Substitutions in an antibody against Cx9C motif-containing protein 4

The starting design is an antibody Fv modelled against a largely helical face of mitochondrial Cx9C motif-containing protein 4 from Yarrowia lipolytica. Nothing here is measured; every structure and outcome is a computed prediction.

Target: MAEEEIDYNSQPCHAYACRIQDCLQRSGYNESKCTKLIDELYECCAKFYMSKGEDARSTSCPKPNLLKLKIQQRESKDVDAVLLEFAKK

Starting design: VH: QVQLVQSGAEVKKPGASVKVSCKASGYTFTRYNIHWVRQAPGQGLEWMGYIDPEDGETKYAQNFQDRVTMTRDTSISTAYMELSRLRSDDTAVYYCARQRRFNLLNFFAYWGQGTTVTVSS VL: DIVMSQSPSSLSASVGDRVTITCKSSQSLLDDDVGVNDLAWYQQKPGKSPKLLIYWGSFLYSGVPDRFSGSGSGTDFTLTISSLQPEDFATYYCQQNYSGYTFGQGTKLEIK

Predicted structure:
């Protein structure tokens, strides 16, 4: 049972998830107004997986395959080459 | 392909100001910060500050705080660095460099070619 | 303010040599949240812009030859060139970007 006693404040990238939630609440849950903050979370999560490996987990991060899909859905000219390399694997 | 192309060399007298431009291409200008770094002859690299081109917010190194102004014009994808009250020890090559705006990918992979500023009486 | 110290200030070496350059920071550069070190290494040749070699302490940037490697964590970092080539004679800088953007003073690598 891995769900017990999760300290969300200590989870990698937690602050970025909080910023998104605040933005969603202010915008009536209109994701399109929060895209920059969502991109910041994706960058944090990619950095986390590149450092710790793709078996690592954070409650604030999509699993690696979903994260890679989200990065690939961005325009390639707007995504750093380091992130593009991560997403191709 | 990402390019940062800087304005040409400048010769200035002490007390004058200089404004260096950095024109970006090959990416969405407002998604990346533009940093300015200078290098005096025979010396190391010295960080001066950055601008966030989306909202124009800046951060300056403390020893430049009172003399430097960084601006941008998003309609032509160009950043500017202006240094006032020039002294002879401001003689240097001035570089612009691109950095991911939110400090998560915080290295400088793309640099301008440099602009030589010479301050002499 | 984080102070960055490089060692040595200069060195002479021959083609084929293994070279190490060290960089020390006055504070830990480890981002504990995501587990990377906020340290980069750059190469600069006279009259040219710096070129990124290593990011996050040990990650090789795209297009950089694999004879370059970065190691270390926290406050102590090393750039290694496993077998010097003629094009590697240059000045090398480390940079912290954990808090601010501070460069080391540089290490000039000269042909012996």
């Amino acid at each position: 049972m891995a769900e017990e006693e999760i300290d969300y404040n200590s989870q990698p990238c937690h602050a970025y998830a909080c910023r998104i939630q605040d933005c969603l609440q202010r915008s009536g849950y209109n994701e399109s107004k929060c895209t920059k903050l969502i991109d910041e979370l994706y960058e944090c999560c990619a950095k986390f997986y590149m450092s710790k490996g793709e078996d690592a987990r954070s409650t604030s991060c999509p699993k690696p395959n979903l994260l890679k899909l989200k990065i690939q859905q961005r325009e390639s000219k707007d995504v750093d080459a380091v992130l593009l390399e991560f997403a191709k694997k | 392909q990402v390019q940062l192309v800087q304005s040409g060399a400048e010769v200035k007298k002490p007390g004058a100001s200089v404004k260096v431009s950095c024109k970006a291409s090959g990416y969405t200008f407002t998604r990346y910060n533009i940093h300015w770094v200078r290098q005096a002859p025979g010396q190391g690299l010295e960080w001066m500050g950055y601008i966030d081109p989306e909202d124009g917010e800046t951060k300056y190194a403390q020893n430049f705080q009172d003399r430097v102004t960084m601006t941008r014009d998003t309609s032509i994808s160009t950043a500017y660095m202006e240094l006032s009250r020039l002294r002879s020890d401001d003689t240097a090559v001035y570089y612009c460099a691109r950095q991911r705006r939110f400090n998560l990918l915080n290295f400088f992979a793309y640099w301008g070619q440099g602009t030589t500023v010479t301050v002499s009486s | 303010d984080i102070v960055m110290s490089q060692s040595p200030s200069s060195l002479s070496a021959s083609v084929g040599d293994r070279v190490t350059i060290t960089c020390k920071s006055s504070q830990s550069l480890l981002d504990d949240d995501v587990g990377v070190n906020d340290l980069a290494w750059y190469q600069q040749k006279p009259g040219k812009s710096p070129k990124l070699l290593i990011y996050w302490g040990s990650f090789l940037y795209s297009g950089v030859p694999d004879r370059f490697s970065g190691s270390g964590s926290g406050t102590d970092f090393t750039l290694t060139i496993s077998s010097l080539q003629p094009e590697d004679f240059a000045t090398y800088y480390c940079q912290q970007n954990y808090s601010g953007y501070t460069f080391g003073q540089g290490t000039k690598l000269e042909i012996k």

HC and LC mark the binder's heavy and light chains, each numbered sequentially. HC Arg31, HC Glu54 and HC Arg100 form salt bridges with target Asp39, Lys36 and Glu43 respectively, while HC Phe102 rests on target Glu40 and HC Leu104 on Glu43. The light chain covers target Lys47, Phe48, Met50 and Ser51, and reaches Pro12, Cys13 and Val82.

Is LC D33W affinity-enhancing, affinity-reducing or neutral? Strongly affinity-reducing, by prediction. In CDR-L1, Asp33 lies against target Pro12 and hydrogen-bonds to the Cys13 backbone. With tryptophan, the complex cannot be modelled with confidence, perhaps because the ring is too bulky beside this target loop. The starting design remains the parent, the best so far, on which the next round builds.

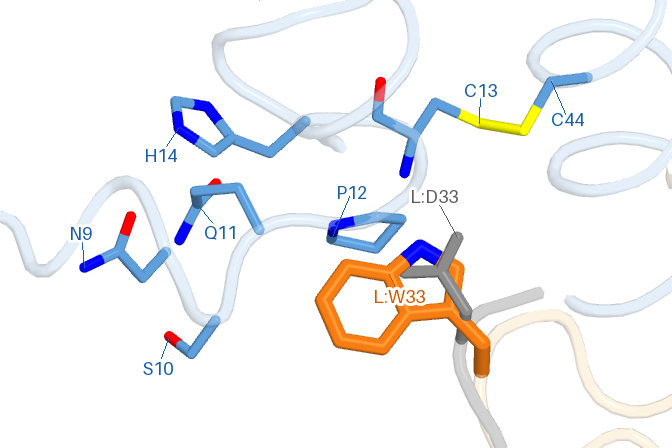
LC D33W near target Pro12, Cys13 and Cys44, with the old side chain gray, the new one orange and target residues blue. Here and below, any dashes link polar atoms that lie close in one sampled model; a bond that most other predictions lack is treated as absent in the text.

Is LC G35Y good or bad news for binding? Neither: predicted binding holds about level. This CDR-L1 position trades a backbone hydrogen bond to target Ser51 for ring packing against Phe48 and Lys52. The exchange seems even, and glycine stays.

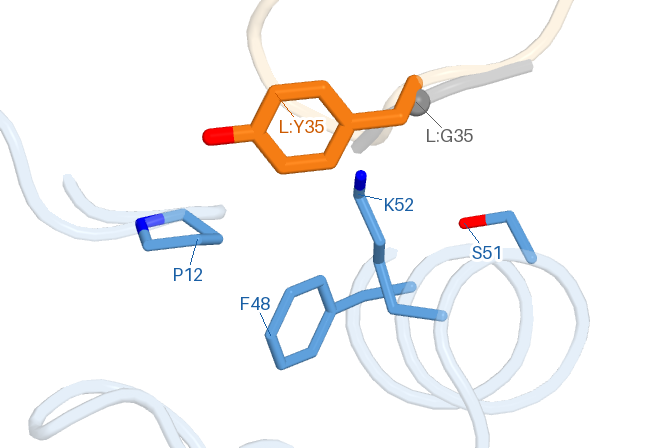
LC G35Y beside target Phe48, Ser51 and Lys52.

Should I expect HC L104K to leave binding intact or change it? Expect a change, much for the worse. Leu104 in CDR-H3 leans on target Glu43. Lysine might seem a natural partner for that acid, but no reliable pose emerges, suggesting that the site prefers a nonpolar side chain.

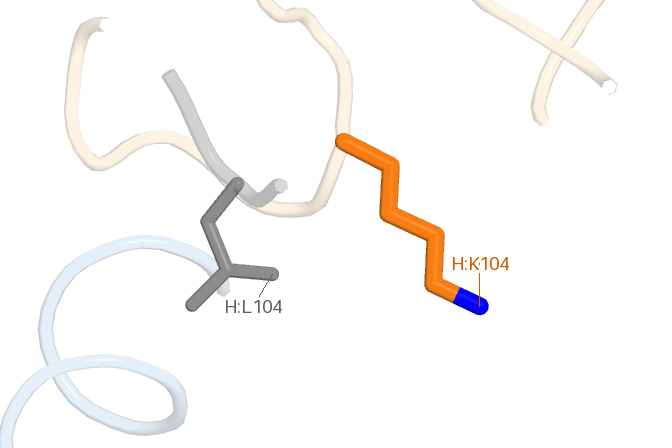
HC L104K, with the old binder laid onto the new pose.

What happens to binding with HC L105F? It is predicted to weaken. Leu105 in CDR-H3 only grazes target Asp80, yet phenylalanine leaves the binder's placement uncertain. So faint a contact does not explain the loss.

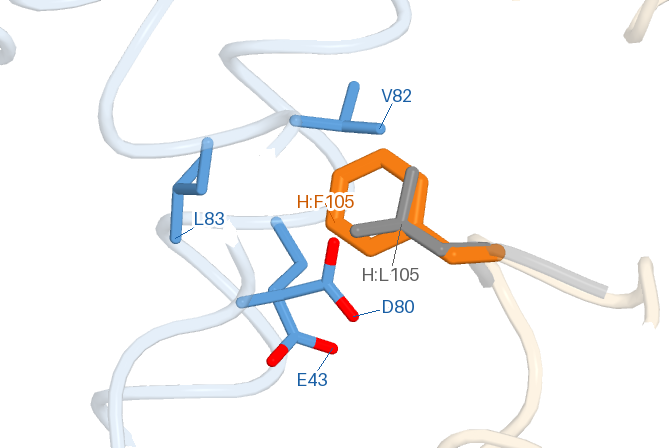
HC L105F among target Glu43, Asp80, Val82 and Leu83.

Would HC R31N be worth keeping? Not especially; modelled binding barely changes. Arg31 in CDR-H1 pairs with target Asp39 and lies against Asp78, whereas asparagine merely brushes Lys36 and Asp78. New hydrogen bonds from HC Thr28 and HC Tyr32 to target Asp78 may compensate.

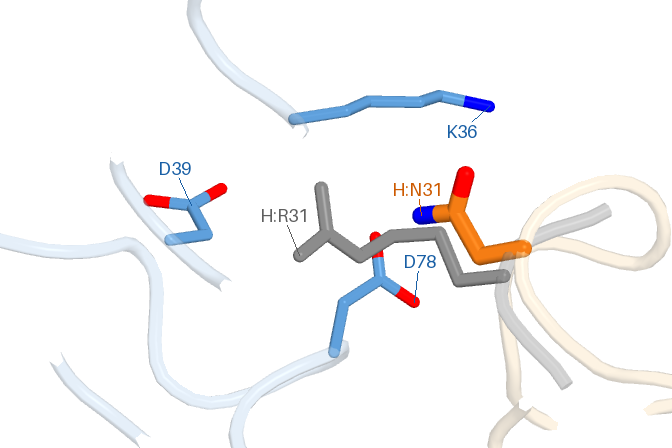
HC R31N with target Lys36, Asp39 and Asp78.

What does HC N103K + LC V34F do to affinity? It raises predicted affinity greatly, and the pair becomes the parent. LC Val34 touches target Lys47 and Phe48; phenylalanine keeps both and extends to Pro12 and Cys44, although its loop gives up hydrogen bonds to target Ser51 and Cys13. HC Asn103 scarcely reaches target Lys47, and lysine finds no lasting partner. The ring's broader nonpolar coverage is a plausible cause, but neither substitution is tested alone.

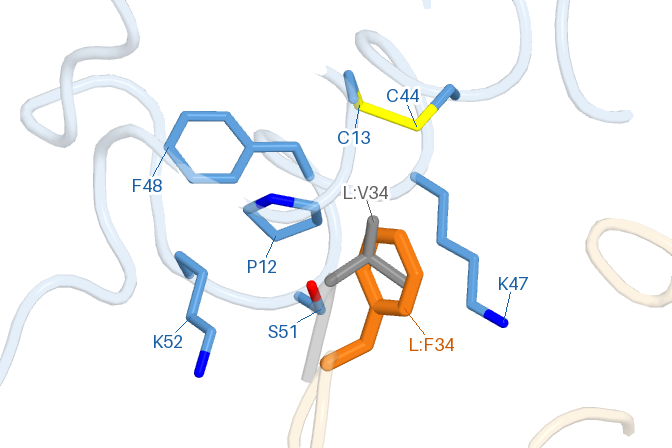
LC V34F among target Pro12, Cys44, Lys47 and Phe48.

How should HC L105H + LC D31E be categorised? As affinity-reducing in the prediction. HC Leu105 now rests on target Asp80, and histidine touches Val82 as well. At LC position 31, either acid forms a salt bridge with target Lys47. These contacts show no clear fault in either substitution.

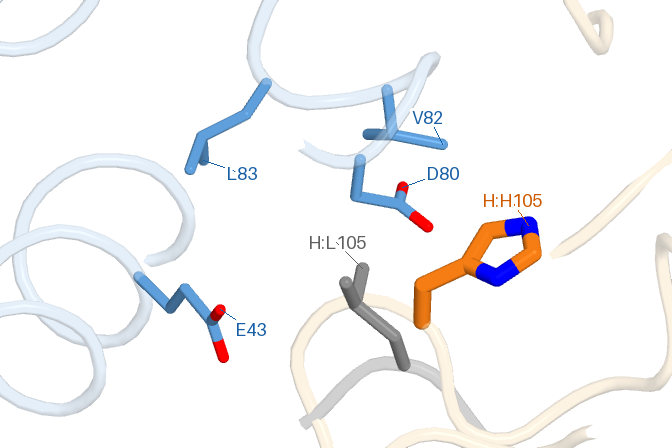
HC L105H near target Glu43, Asp80, Val82 and Leu83.

Is HC Y32K good or bad news? Bad news: computed binding suffers. Tyr32 in CDR-H1 both lies against target Asp80 and hydrogen-bonds to it. Lysine offers a salt bridge there and a hydrogen bond to the target's Asp78 backbone, but charge pairing apparently cannot replace the ring's packing.

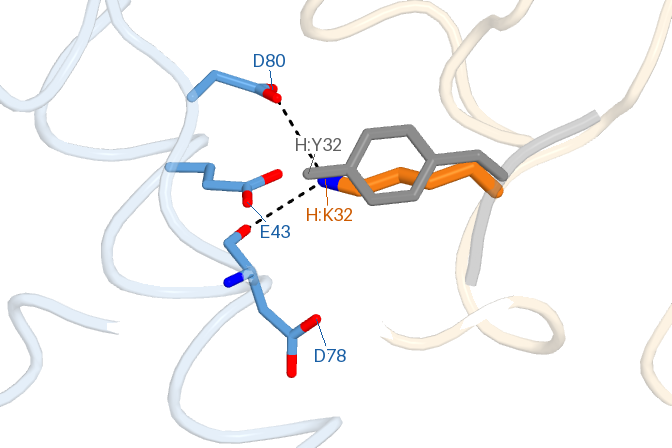
HC Y32K with target Glu43, Asp78 and Asp80.

Should I expect HC L104V to alter binding? Yes, the predicted change is for the better, and valine joins the parent. Leucine contacts target Glu43, Cys44 and Lys47; valine exchanges Glu43 for Tyr16, while neighbouring HC Leu105 takes up Glu43. A side chain branched close to the backbone may fit more neatly against these helices.

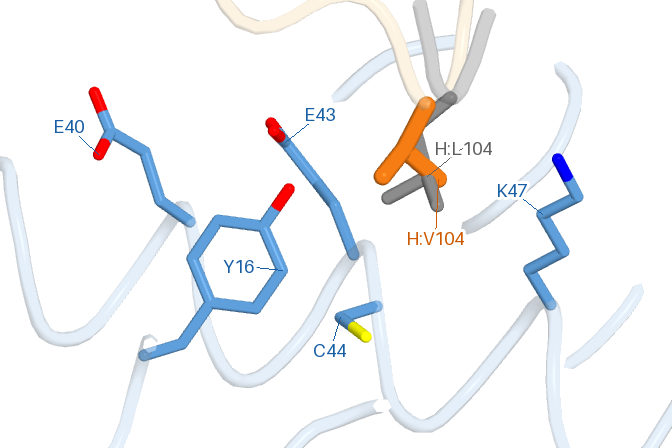
HC L104V among target Tyr16, Glu43, Cys44 and Lys47.

What happens if we go with HC V104L + LC D33S? Modelled binding gets weaker. Leucine picks up target Glu43 in place of Lys47, and serine loosens the contact that LC Asp33 makes with target Pro12. Undoing the previous round could account for this, leaving serine's share unclear.

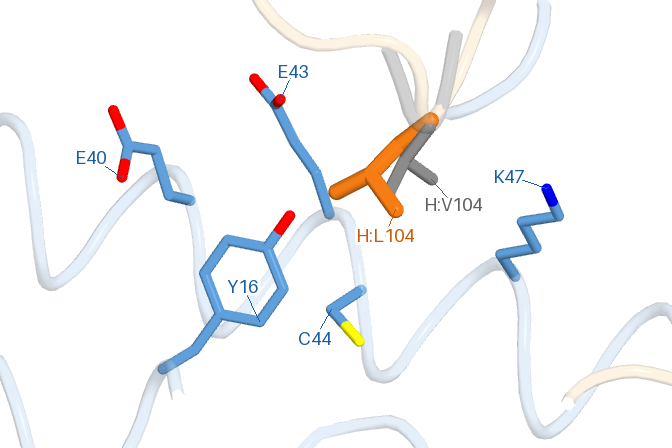
HC V104L beside target Tyr16, Glu43, Cys44 and Lys47.

If HC V104I were adopted, would it be worth keeping? Not especially; predicted binding hardly moves, so valine stays. Isoleucine holds target Lys47 and touches Glu43 instead of Tyr16 and Cys44. Like valine, it branches at the beta carbon, which suggests that shape matters more here than any particular contact.

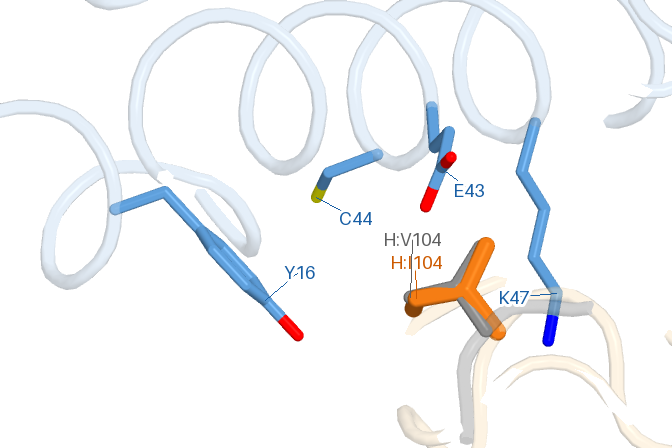
HC V104I with target Tyr16, Glu43, Cys44 and Lys47.

What does HC A109S do to affinity? It leaves computed affinity about the same. Neither alanine nor serine at this CDR-H3 position engages the target consistently, and the contacts that shift elsewhere appear to balance out.

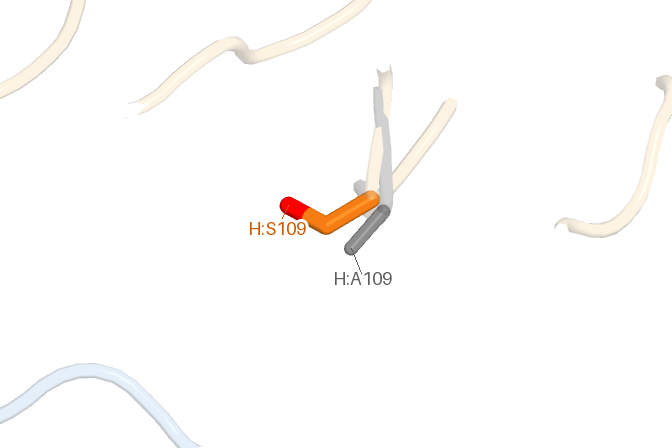
HC A109S, with no target residue near enough to draw.

Does HC L105Y count as affinity-enhancing, affinity-reducing or neutral? It is predicted to be sharply affinity-reducing. Leucine nestles among target Glu43, Asp80, Val82 and Leu83. Tyrosine adds a hydrogen bond to the Glu43 backbone but lets go of Asp80, and contacts slip elsewhere in the heavy chain. As with phenylalanine, a rigid ring may be the wrong shape for this space.

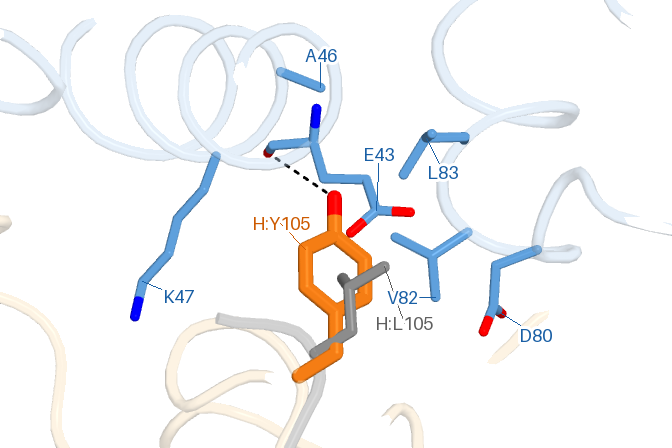
HC L105Y among target Glu43, Asp80, Val82 and Leu83.

What sort of news is HC F102L + HC V104L? Bad news: predicted binding declines. Leucine at HC 102 keeps phenylalanine's contacts with target Tyr16, Glu40 and Glu43. At HC 104 it keeps valine's and adds a backbone hydrogen bond to target Lys47. However, HC Leu105 loses target Asp80 and Val82. The return to Leu104 may again be enough to explain the decline.

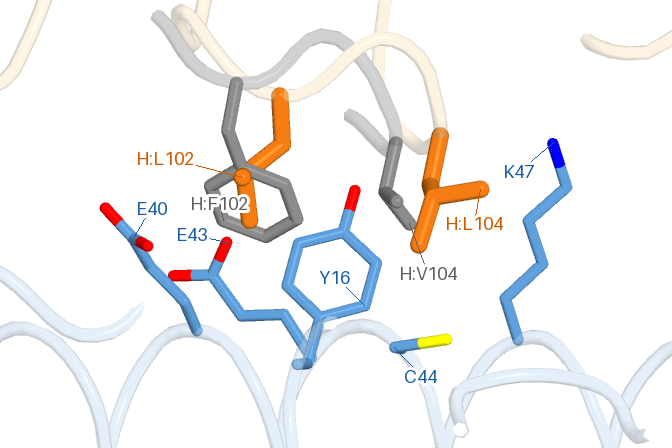
HC F102L + HC V104L near target Tyr16, Glu40, Glu43 and Lys47.

Should I expect HC G26Q to change binding or leave it intact? Expect it to stay essentially intact. Glycine and glutamine alike only skim target Lys77, so this CDR-H1 position seems too peripheral to matter much.

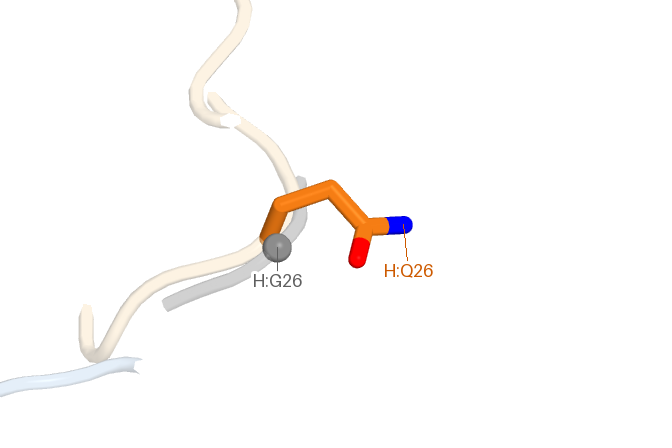
HC G26Q, with no target residue close enough to show.

What happens to binding with HC R100Y + HC F102A? It becomes far weaker in the prediction. Tyrosine still rests on target Glu43 but cannot form arginine's salt bridges to Glu40 and Glu43. Alanine loses target Tyr16 and hardly reaches those acids. Removing a positive charge from an acidic patch is a likely cost, though this round does not separate the substitutions.

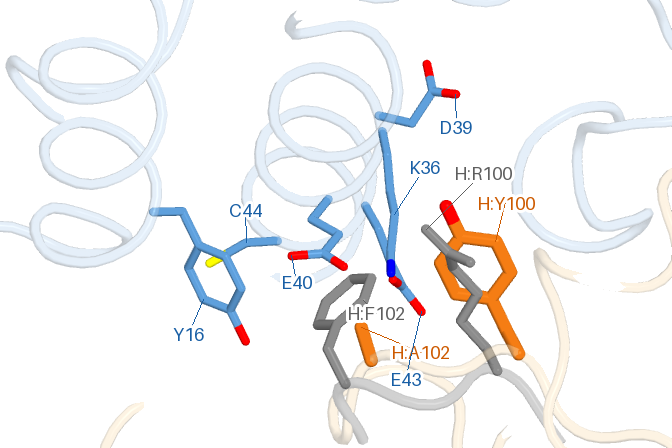
HC R100Y + HC F102A near target Tyr16, Glu40 and Glu43.

Would LC V36E be worth adopting? No, modelled binding falls steeply. Val36 in CDR-L1 touches target Ser51; glutamate adds a hydrogen bond there and lies against Lys47 without forming a salt bridge. Partly burying an unpaired charge may cost more than the new contacts return.

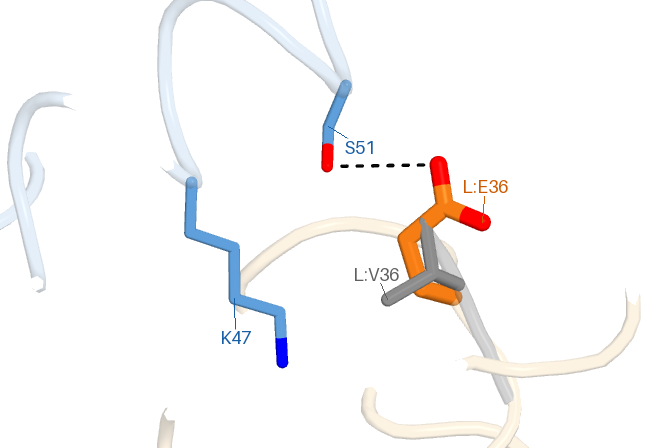
LC V36E beside target Lys47 and Ser51.

What does HC L105R do to affinity? It lowers predicted affinity greatly. Arginine forms a salt bridge with target Asp80 and retains Val82 and Leu83, but gives up leucine's contact with Glu43, and HC Phe107 parts from target Val82. A long, charged side chain probably disturbs this partly hydrophobic cluster.

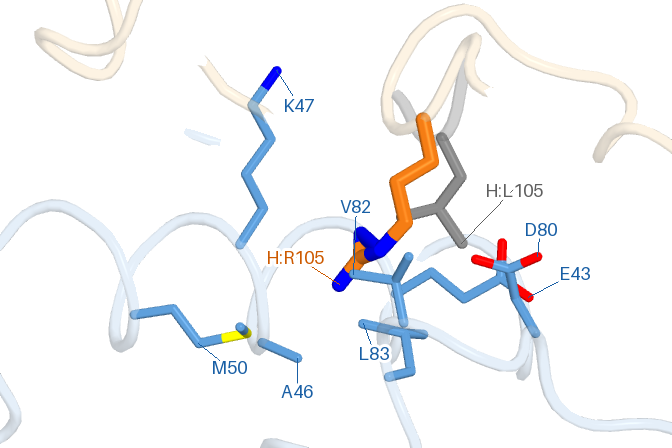
HC L105R among target Glu43, Asp80, Val82 and Leu83.

How should HC F102G be categorised? As affinity-enhancing, by prediction, and it is carried forward. Phenylalanine lies across target Tyr16, Glu40 and Glu43, whereas glycine makes no persistent contact. HC Tyr32 gains a hydrogen bond to target Asp80, HC Arg100 gains one to the Asp78 backbone, and HC Arg101 no longer sits near the like charge of target Lys36. Glycine may let CDR-H3 settle so that its neighbours fit better.

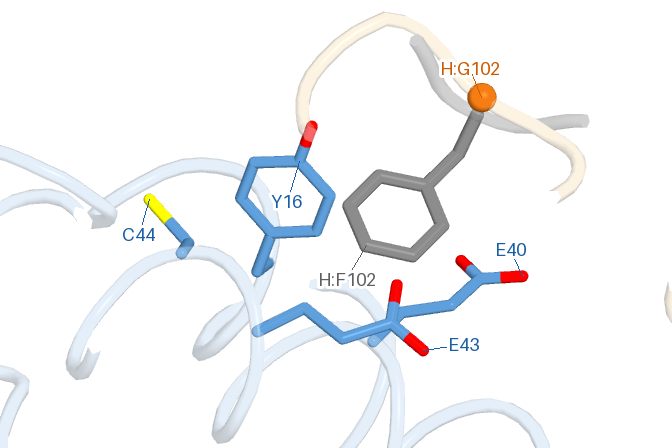
HC F102G with target Tyr16, Glu40, Glu43 and Cys44.

The best design overall carries HC F102G + HC N103K + HC L104V + LC V34F. It has a confidently modelled interface and is predicted to bind far better than the start.

Final design: VH: QVQLVQSGAEVKKPGASVKVSCKASGYTFTRYNIHWVRQAPGQGLEWMGYIDPEDGETKYAQNFQDRVTMTRDTSISTAYMELSRLRSDDTAVYYCARQRRGKVLNFFAYWGQGTTVTVSS VL: DIVMSQSPSSLSASVGDRVTITCKSSQSLLDDDFGVNDLAWYQQKPGKSPKLLIYWGSFLYSGVPDRFSGSGSGTDFTLTISSLQPEDFATYYCQQNYSGYTFGQGTKLEIK

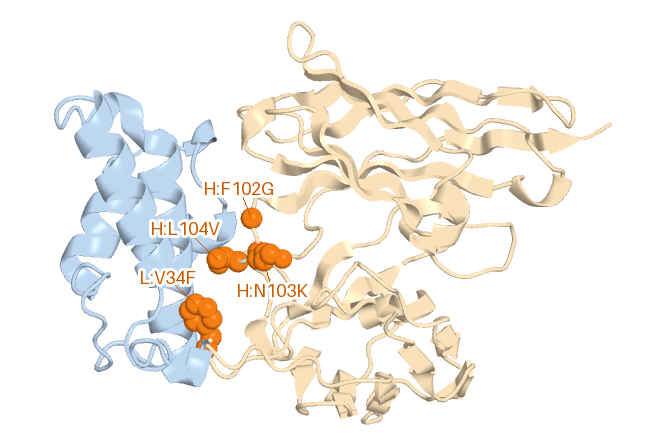
The whole final complex, with the target pale blue, the binder pale orange and side chains that differ from the start as orange spheres.

So what does this target want from a binder? The predictions favor a nonpolar centre. That means phenylalanine at LC 34 against target Cys13, Cys44, Lys47 and Phe48, though it is tested only alongside HC Lys103; a beta-branched valine or isoleucine at HC 104; and leucine at HC 105, between target Glu43, Asp80 and Val82. Aromatic residues extend this surface, with LC Trp56 and LC Phe59 on target Met50, and HC Phe107, LC Tyr55 and LC Tyr61 on target Val82.

Around that centre, the favored design pairs opposite charges: HC Arg100 with target Glu43, HC Arg101 with Glu40, HC Glu54 with Lys36 and LC Asp31 with Lys47. The bridge from HC Arg31 to target Asp39 appears dispensable. The predictions also prefer tyrosine at HC 32 against target Asp80, and glycine over phenylalanine at HC 102. They argue against lysine at HC 104, rings or arginine at HC 105, tryptophan at LC 33 and glutamate at LC 36. Above all, they caution against giving up well-fitted packing just to gain a salt bridge or hydrogen bond.